Client: An exposed tyrosine sits on a helix of my target, a bacterial acylphosphatase. How does my 86-residue minibinder meet it?

Target sequence: MKRKLAARVSGRVQGVGYRYFARETAVMLGLGGFARNLPGGDVEVEAEGERESLERLLEALRKGPPASRVSGVEAEWSEPEGGNAAGAGFRILF

Starting binder: MTVFEEFERSMDRILRRNPRIPPRVRRHYRSSVEEIRELRRAGREREALAVAAAFAGVFQERYGRRAASRPFRRLLRRLSAGAPRV

Structure prediction before any mutation:
């Protein structure tokens, strides 16, 4: 079953390779979407794909890469819109 | 030997020795190597390190129980020690 995950990650998560970590995790799980830094220090991650893979992505986002310190992850689930499908790839936005 | 040469050597060996690693991961590895090489040619070494470090770290997390070796864990530490602020 396909879903969309929108996550906002807080903590020490910018300048620690978080967006590259999110991209690699998503690609290896077969997910499309994007990751970007937000003003104020959070990282935004949107992904579309199989629900089970999105659950794995969310679990990984809570852990983060070694240099990070994740204080929280706010996740919203919705119906996929197709713009973030796996075929479109996973992008790092600036 | 540069950390990038070590990355390619280690990953090539792991992929040869572990045929069950899915084709999607192999294609992504090749694409990541191309991205790393392009970034290095452009003088964007910190970004190239970020790509390599992220690939190796996520690969270790997902496949390390079956595929990782002591040399690969050493590579991961080396990549992390040079990790860019990105």
């Amino acid at each position: 079953m396909k879903r969309k995950l929108a996550a906002r990650v807080s903590g020490r998560v910018q300048g620690v390779g978080y967006r590259y970590f999110a991209r690699e995790t998503a690609v290896m799980l077969g997910l499309g979407g994007f990751a970007r830094n937000l003003p104020g220090g959070d990282v935004e991650v949107e992904a579309e794909g199989e629900r089970e893979s999105l659950e794995r992505l969310l679990e990984a986002l809570r852990k983060g890469p070694p240099a990070s310190r994740v204080s929280g992850v706010e996740a919203e689930w919705s119906e996929p819109e197709g713009g973030n499908a796996a075929g479109a790839g996973f992008r790092i936005l600036f | 030997m540069t950390v990038f040469e070590e990355f390619e050597r280690s990953m090539d060996r792991i992929l040869r020795r572990n045929p069950r690693i899915p084709p999607r991961v192999r294609r992504h590895y090749r694409s990541s190597v191309e991205e790393i090489r392009e970034l290095r040619r452009a003088g964007r070494e910190r970004e190239a390190l970020a790509v390599a470090a992220a690939f190796a770290g996520v690969f270790q997390e997902r496949y390390g129980r079956r595929a990782a070796s002591r040399p690969f864990r050493r590579l991961l530490r080396r990549l992390s020690a040079g990790a860019p602020r990105v």

Consultant: Every structure and binding outcome here is a prediction, with no measurement behind it. That tyrosine, Tyr20, lies against Ala50, Val51 and Ala54 of the binder's third helix and its terminal Val86. Further along, binder Phe55, Val58, Phe59 and Arg62 gather around target Met28. Binder His28 hydrogen-bonds to target Glu24, while binder Glu35 and Glu61 form salt bridges with target Arg23 and Lys63.

Client: Tell me if valine in place of Ile14, with glutamine in place of Arg85, compromises binding.

Consultant: It doesn't; predicted binding strengthens. Position 14 stays off the interface, and either residue at 85 only grazes target Gly15. Binder Glu47 gains a hydrogen bond to target Tyr20, which may explain the benefit, though neither substitution can be credited alone. This candidate becomes the parent sequence.

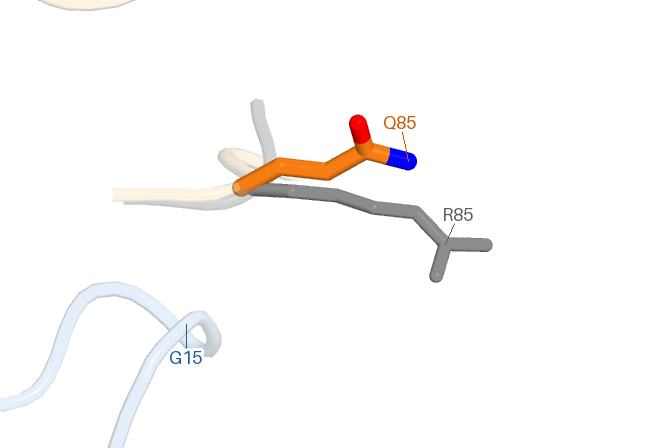
Glutamine in place of Arg85 near target Gly15, with the old side chain gray, the new one orange and the target blue. Only one of the repeated predictions is pictured each time, with dashes for its possible hydrogen bonds; the description keeps to bonds found in a majority of the models.

Client: Suppose arginine in place of His28 and alanine in place of Val86 were introduced. What would happen to binding?

Consultant: It would probably weaken, by prediction. Arg28 forms a salt bridge with target Glu24 but approaches the target's positive Arg23. Ala86 loses target Tyr20 and trades backbone hydrogen bonds with Val16 and Gly17 for bonding to Gly15.

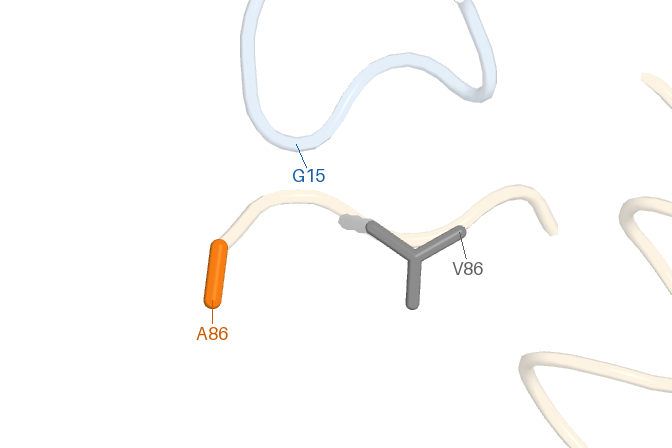
Alanine in place of Val86 near target Gly15, with the old binder laid onto the new pose.

Client: If isoleucine in place of Arg24 and leucine in place of Val86 were the only differences from the parent sequence, would binding remain the same?

Consultant: No, it is predicted to decrease. Ile24 only skims the target. Leu86 keeps target Tyr20 and Gly17 but loses the backbone bond to Val16, and binder Glu47 releases Tyr20. Even a similar side chain may unsettle the tail.

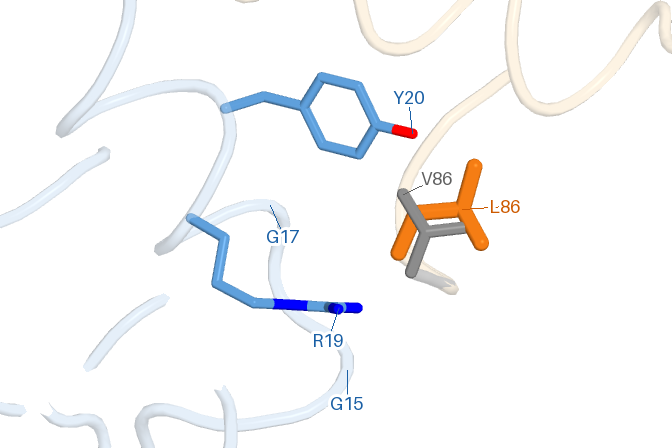
Leucine in place of Val86, with target Gly15, Gly17, Arg19 and Tyr20.

Client: Is the candidate with leucine in place of Glu47 and glutamine in place of Glu61 predicted to bind more strongly?

Consultant: No, it appears to bind far more weakly. Leu47 touches target Tyr20 but cannot hydrogen-bond to its hydroxyl, and binder Ala50 loses that ring. Neutral Gln61 gives up the salt bridge with target Lys63. Either polar loss could contribute.

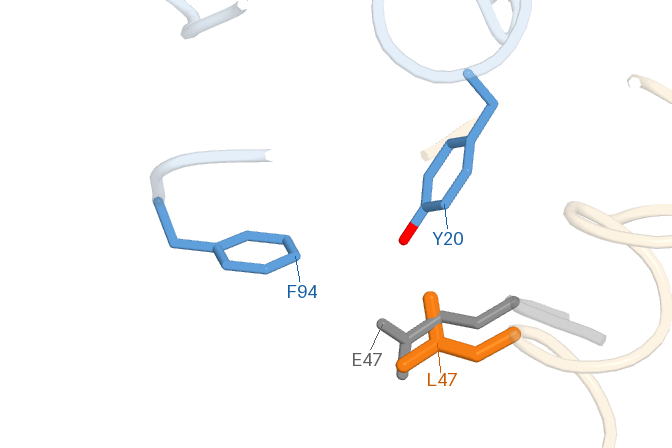
Leucine in place of Glu47, with target Tyr20 and Phe94.

Client: Tell me if arginine in place of both Pro84 and Gln85 compromises binding.

Consultant: Yes, predicted binding is severely compromised. Pro84 rests against target Gly17, whereas Arg84 meets target Ala67, and Arg85 finds no lasting partner. Proline restricts the backbone, so losing it may loosen the tail.

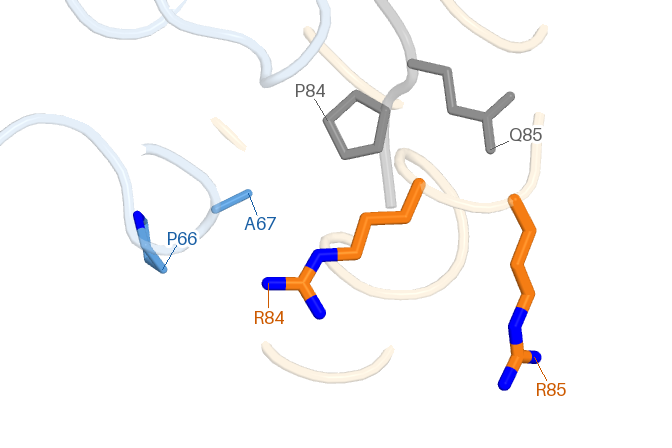
Arginine in place of Pro84 and Gln85 near target Pro66 and Ala67, with the old binder laid onto the new pose.

Client: Suppose the binder had isoleucine in place of Glu47 and tryptophan in place of Phe55. What would happen?

Consultant: Predicted binding would weaken greatly. The binder cannot be placed reliably, so its new contacts are unknown. Isoleucine cannot supply the hydrogen bond to target Tyr20, and tryptophan may be too large where Phe55 meets target Glu24 and Met28.

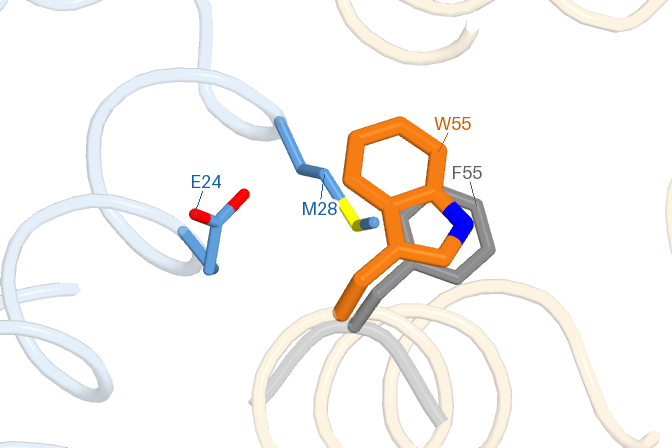
Tryptophan in place of Phe55, with target Glu24 and Met28.

Client: With only tryptophan in place of His28 and asparagine in place of Ala54, would binding remain the same?

Consultant: No, it is expected to fall sharply, and the modelled arrangement is uncertain. In the parent sequence, His28 hydrogen-bonds to target Glu24, and Ala54 fits against target Tyr20 and Glu24. Both replacements are larger, so crowding is plausible.

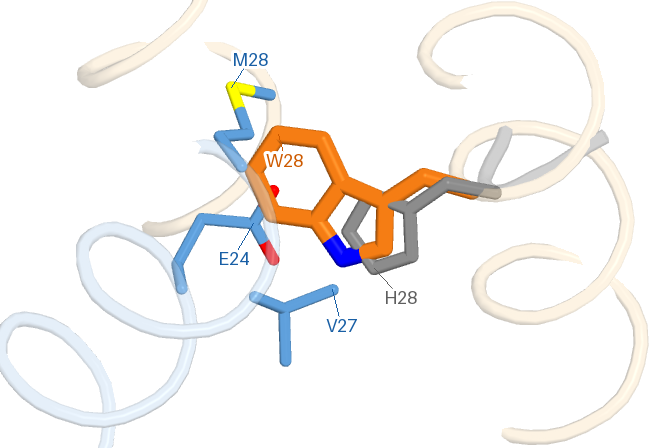
Tryptophan in place of His28 near target Glu24, Val27 and Met28, with the candidate laid onto the earlier pose.

Client: Is arginine in place of His28, with leucine in place of Ala54, predicted to bind more strongly?

Consultant: No, it appears far weaker, with no trustworthy geometry to inspect. Enlarging Ala54 again accompanies a large loss, which suggests little room beside target Tyr20 and Glu24, although position 28 changes both times.

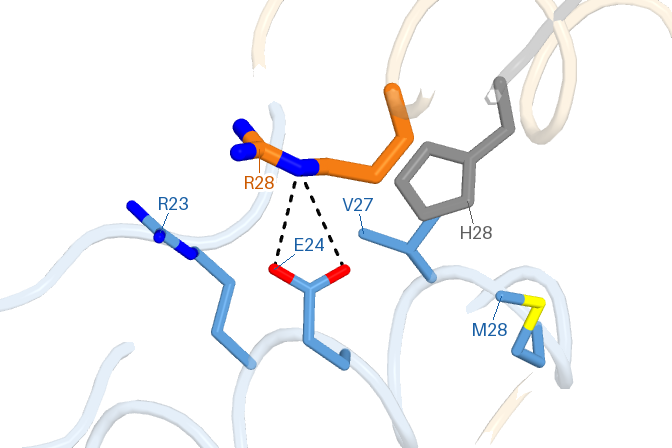
Arginine in place of His28, with target Arg23, Glu24, Val27 and Met28.

Client: Tell me if arginine in place of His28, with methionine in place of Arg62, compromises binding.

Consultant: It doesn't; it strengthens it in the prediction. Arg28 replaces the hydrogen bond to target Glu24 with a salt bridge, despite target Arg23 nearby. Met62 reaches target Met28 and Leu29, where the parent's Arg62 touches only Met28, and binder Val58 adds target Thr25. Methionine plausibly suits this greasy patch, but its effect is not isolated. Both substitutions join the parent sequence.

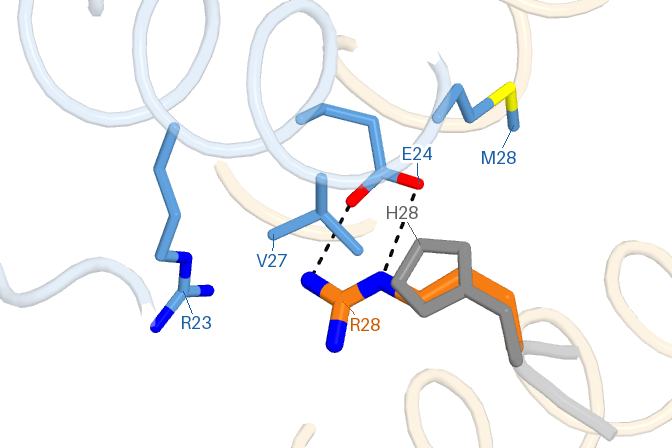
Arginine in place of His28, with target Arg23, Glu24, Val27 and Met28.

Client: Suppose arginine in place of Ser31 and alanine in place of Val51 were introduced. What then?

Consultant: Computed binding would weaken markedly. Position 31 has no stable partner either way. Ala51 still meets target Tyr20, with less surface to offer. Binder Glu47 loses its bond to that tyrosine, and binder Glu35 approaches the like-charged target Glu24.

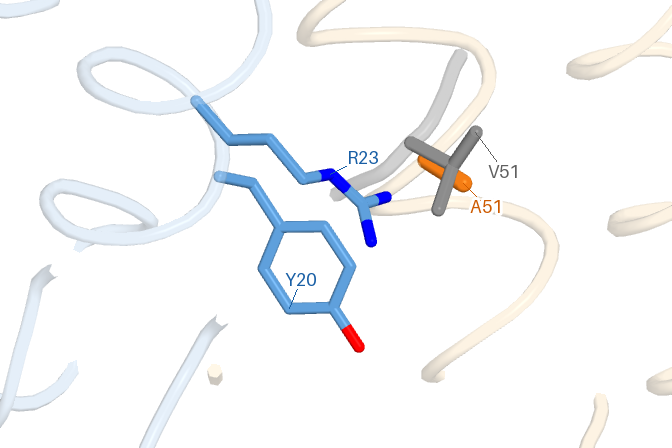
Alanine in place of Val51, with target Tyr20 and Arg23.

Client: If glycine in place of both Ala54 and Gln85 were the only change, would binding hold?

Consultant: No, predicted binding would drop steeply. Gly54 merely brushes target Tyr20 and Glu24, which also lose their respective contacts with binder Glu47 and Phe55. New hydrogen bonds, from Gly85 to target Gly15 and binder Ser80 to target Pro66, apparently cannot compensate. Alanine's methyl may both fill space and steady the helix.

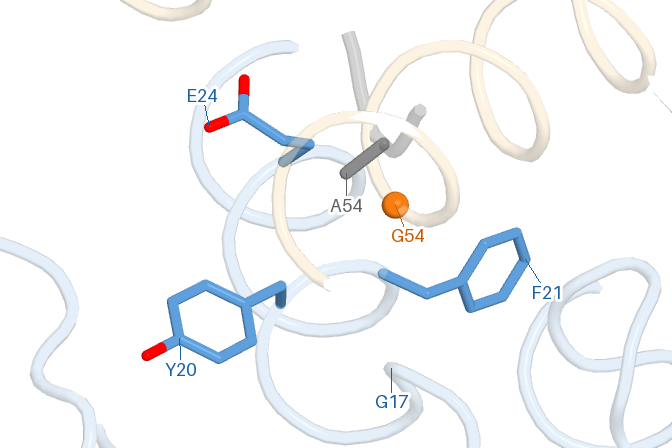
Glycine in place of Ala54, with target Gly17, Tyr20, Phe21 and Glu24.

Client: Is aspartate in place of Arg28, with lysine in place of Phe55, predicted to bind more strongly?

Consultant: No, it appears much weaker. Asp28 puts negative charge beside target Glu24. Lys55 takes over the salt bridge but sacrifices the ring's packing against target Glu24 and Met28, seemingly a poor exchange.

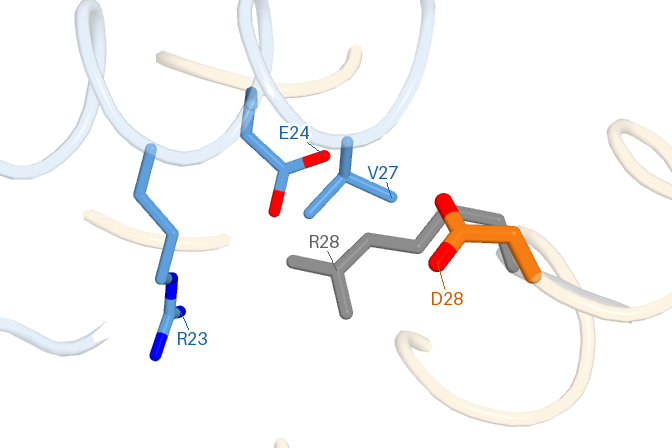
Aspartate in place of Arg28, with target Arg23, Glu24 and Val27.

Client: Tell me if tyrosine in place of both Arg24 and Val86 compromises binding.

Consultant: Yes, modelled binding suffers badly. Tyr24 settles against target Met28, but Tyr86 loses the hold on target Val16, Gly17 and Tyr20. Releasing the terminus probably outweighs the added contact.

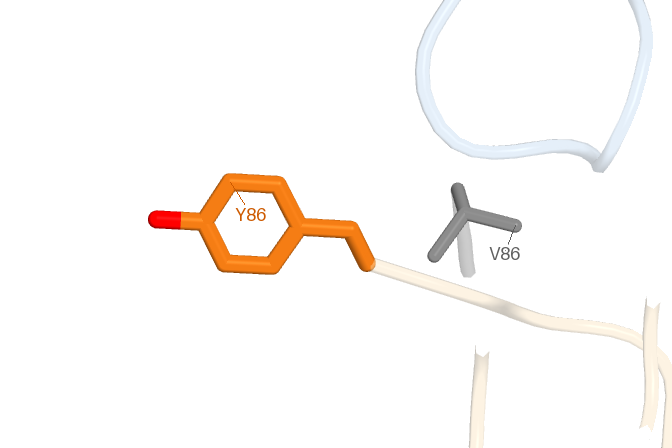
Tyrosine in place of Val86, with the old binder laid onto the new pose and no target residue near enough to draw.

Client: Suppose the tail had glycine in place of Gln85 and alanine in place of Val86. What would happen?

Consultant: Binding is expected to weaken. The tail's backbone bonds shift from target Val16 and Gly17 to Gly15 and Arg19, and its contact with Tyr20 disappears. Hydrogen bonds alone seem not to replace valine's fit.

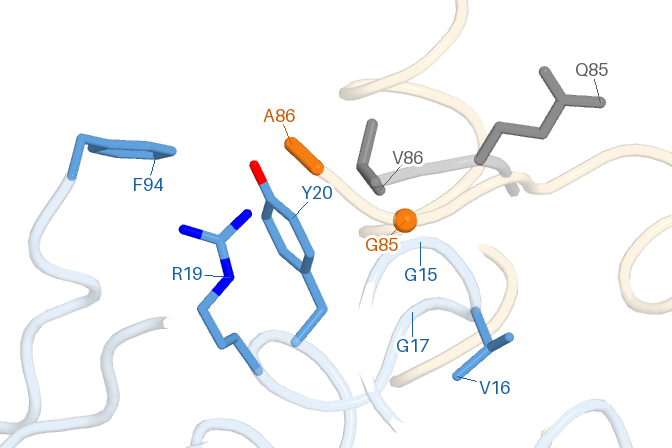
Glycine in place of Gln85 and alanine in place of Val86, with target Gly15, Val16, Gly17, Arg19, Tyr20 and Phe94.

Client: With only arginine in place of Pro23 and aspartate in place of Arg24, would binding remain the same?

Consultant: Yes, predicted binding is about the same. Binder position 23 stays off the interface, and Asp24 gives up only a glancing touch on target Met28, so little appears to be at stake. The parent sequence stays.

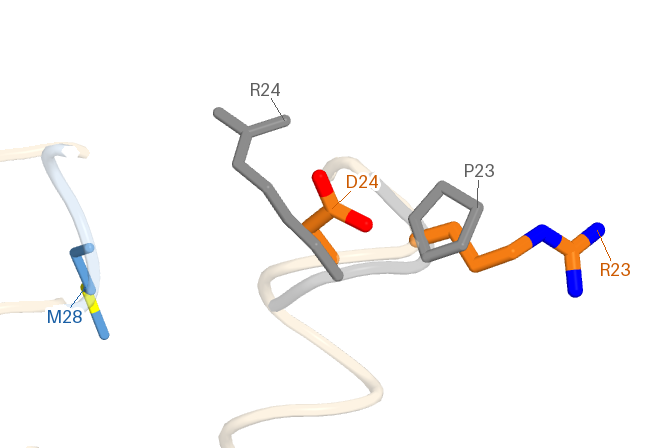
Arginine in place of Pro23 and aspartate in place of Arg24, with target Met28.

Client: Is aspartate in place of Val51, with leucine in place of Gln85, predicted to bind more strongly?

Consultant: No, it appears far weaker. Asp51 scarcely reaches target Tyr20, binder Glu47 loses its bond there, and Leu85 makes only faint contacts. Binder Arg28 and Phe55 also lose packing against target Glu24. A charged group probably makes poor cover for the tyrosine ring.

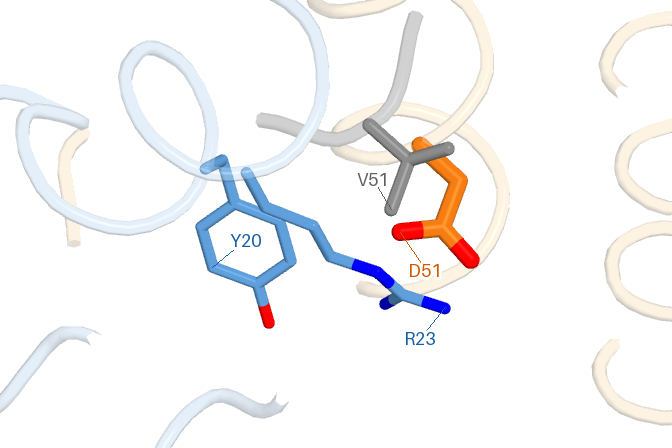
Aspartate in place of Val51, with target Tyr20 and Arg23.

Client: Tell me if lysine in place of both Arg28 and Pro84 compromises binding.

Consultant: Yes, predicted binding is compromised. Lys28 keeps the salt bridge with target Glu24 but no longer lies against it as arginine does. Lys84 loses proline's light contacts with target Val16 and Gly17. Shape may matter at either position.

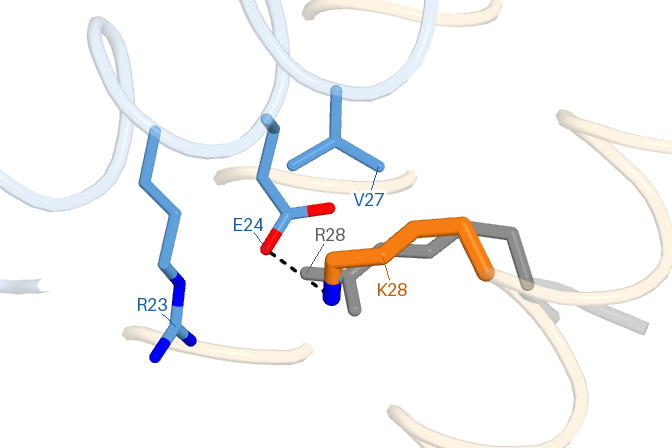
Lysine in place of Arg28, with target Arg23, Glu24 and Val27.

Client: Suppose glutamate in place of Arg28 and lysine in place of Glu61 were introduced. What would happen?

Consultant: Probably little change in predicted binding. The salt bridges with target Glu24 and Lys63 both vanish, so the contacts explain this poorly. Glu28 does retain packing against target Glu24 and Val27, and binder Val25 gains target Met28, which may compensate. Neither substitution is kept.

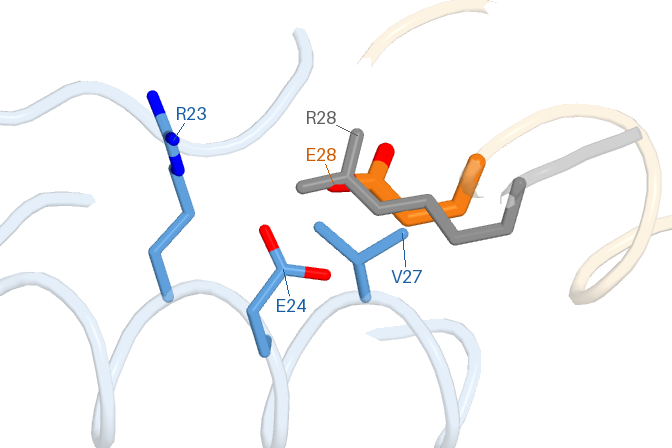
Glutamate in place of Arg28, with target Arg23, Glu24 and Val27.

Client: Which design comes out best?

Consultant: The one carrying Val14, Arg28, Met62 and Gln85. It has a confidently modelled interface and is predicted to bind far better than the start.

Final binder: MTVFEEFERSMDRVLRRNPRIPPRVRRRYRSSVEEIRELRRAGREREALAVAAAFAGVFQEMYGRRAASRPFRRLLRRLSAGAPQV

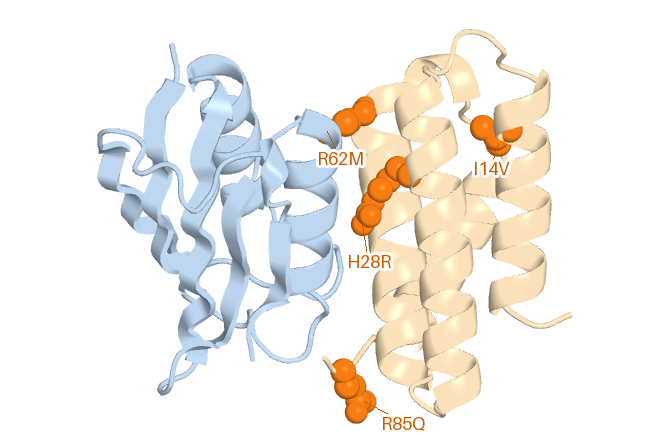
The final complex, with the target pale blue, the binder pale orange and side chains that differ from the start as orange spheres.

Client: So what does this target want from a binder?

Consultant: The substitutions come in pairs, so each preference is an inference. The predictions favor a close fit around target Tyr20: a hydrogen-bonding glutamate at binder position 47, nonpolar Ala50 and Val51, and alanine at 54, where both larger and smaller residues accompany heavy losses. They also favor a tail with Pro84 and Val86, the valine touching the tyrosine while its backbone bonds to target Val16 and Gly17.

Around target Met28 and Leu29, they favor hydrophobic cover from binder Phe55, Val58 and Met62. Binder Arg28, Glu35 and Glu61 supply salt bridges, but reversing the charges at 28 and 61 together is tolerated, so reach and packing at 28 may matter as much as charge. Binder positions 23 and 24 look more permissive.

They disfavor burying charge at 51 or 55, shrinking Val51, enlarging Phe55, making 47 nonpolar and resizing Val86.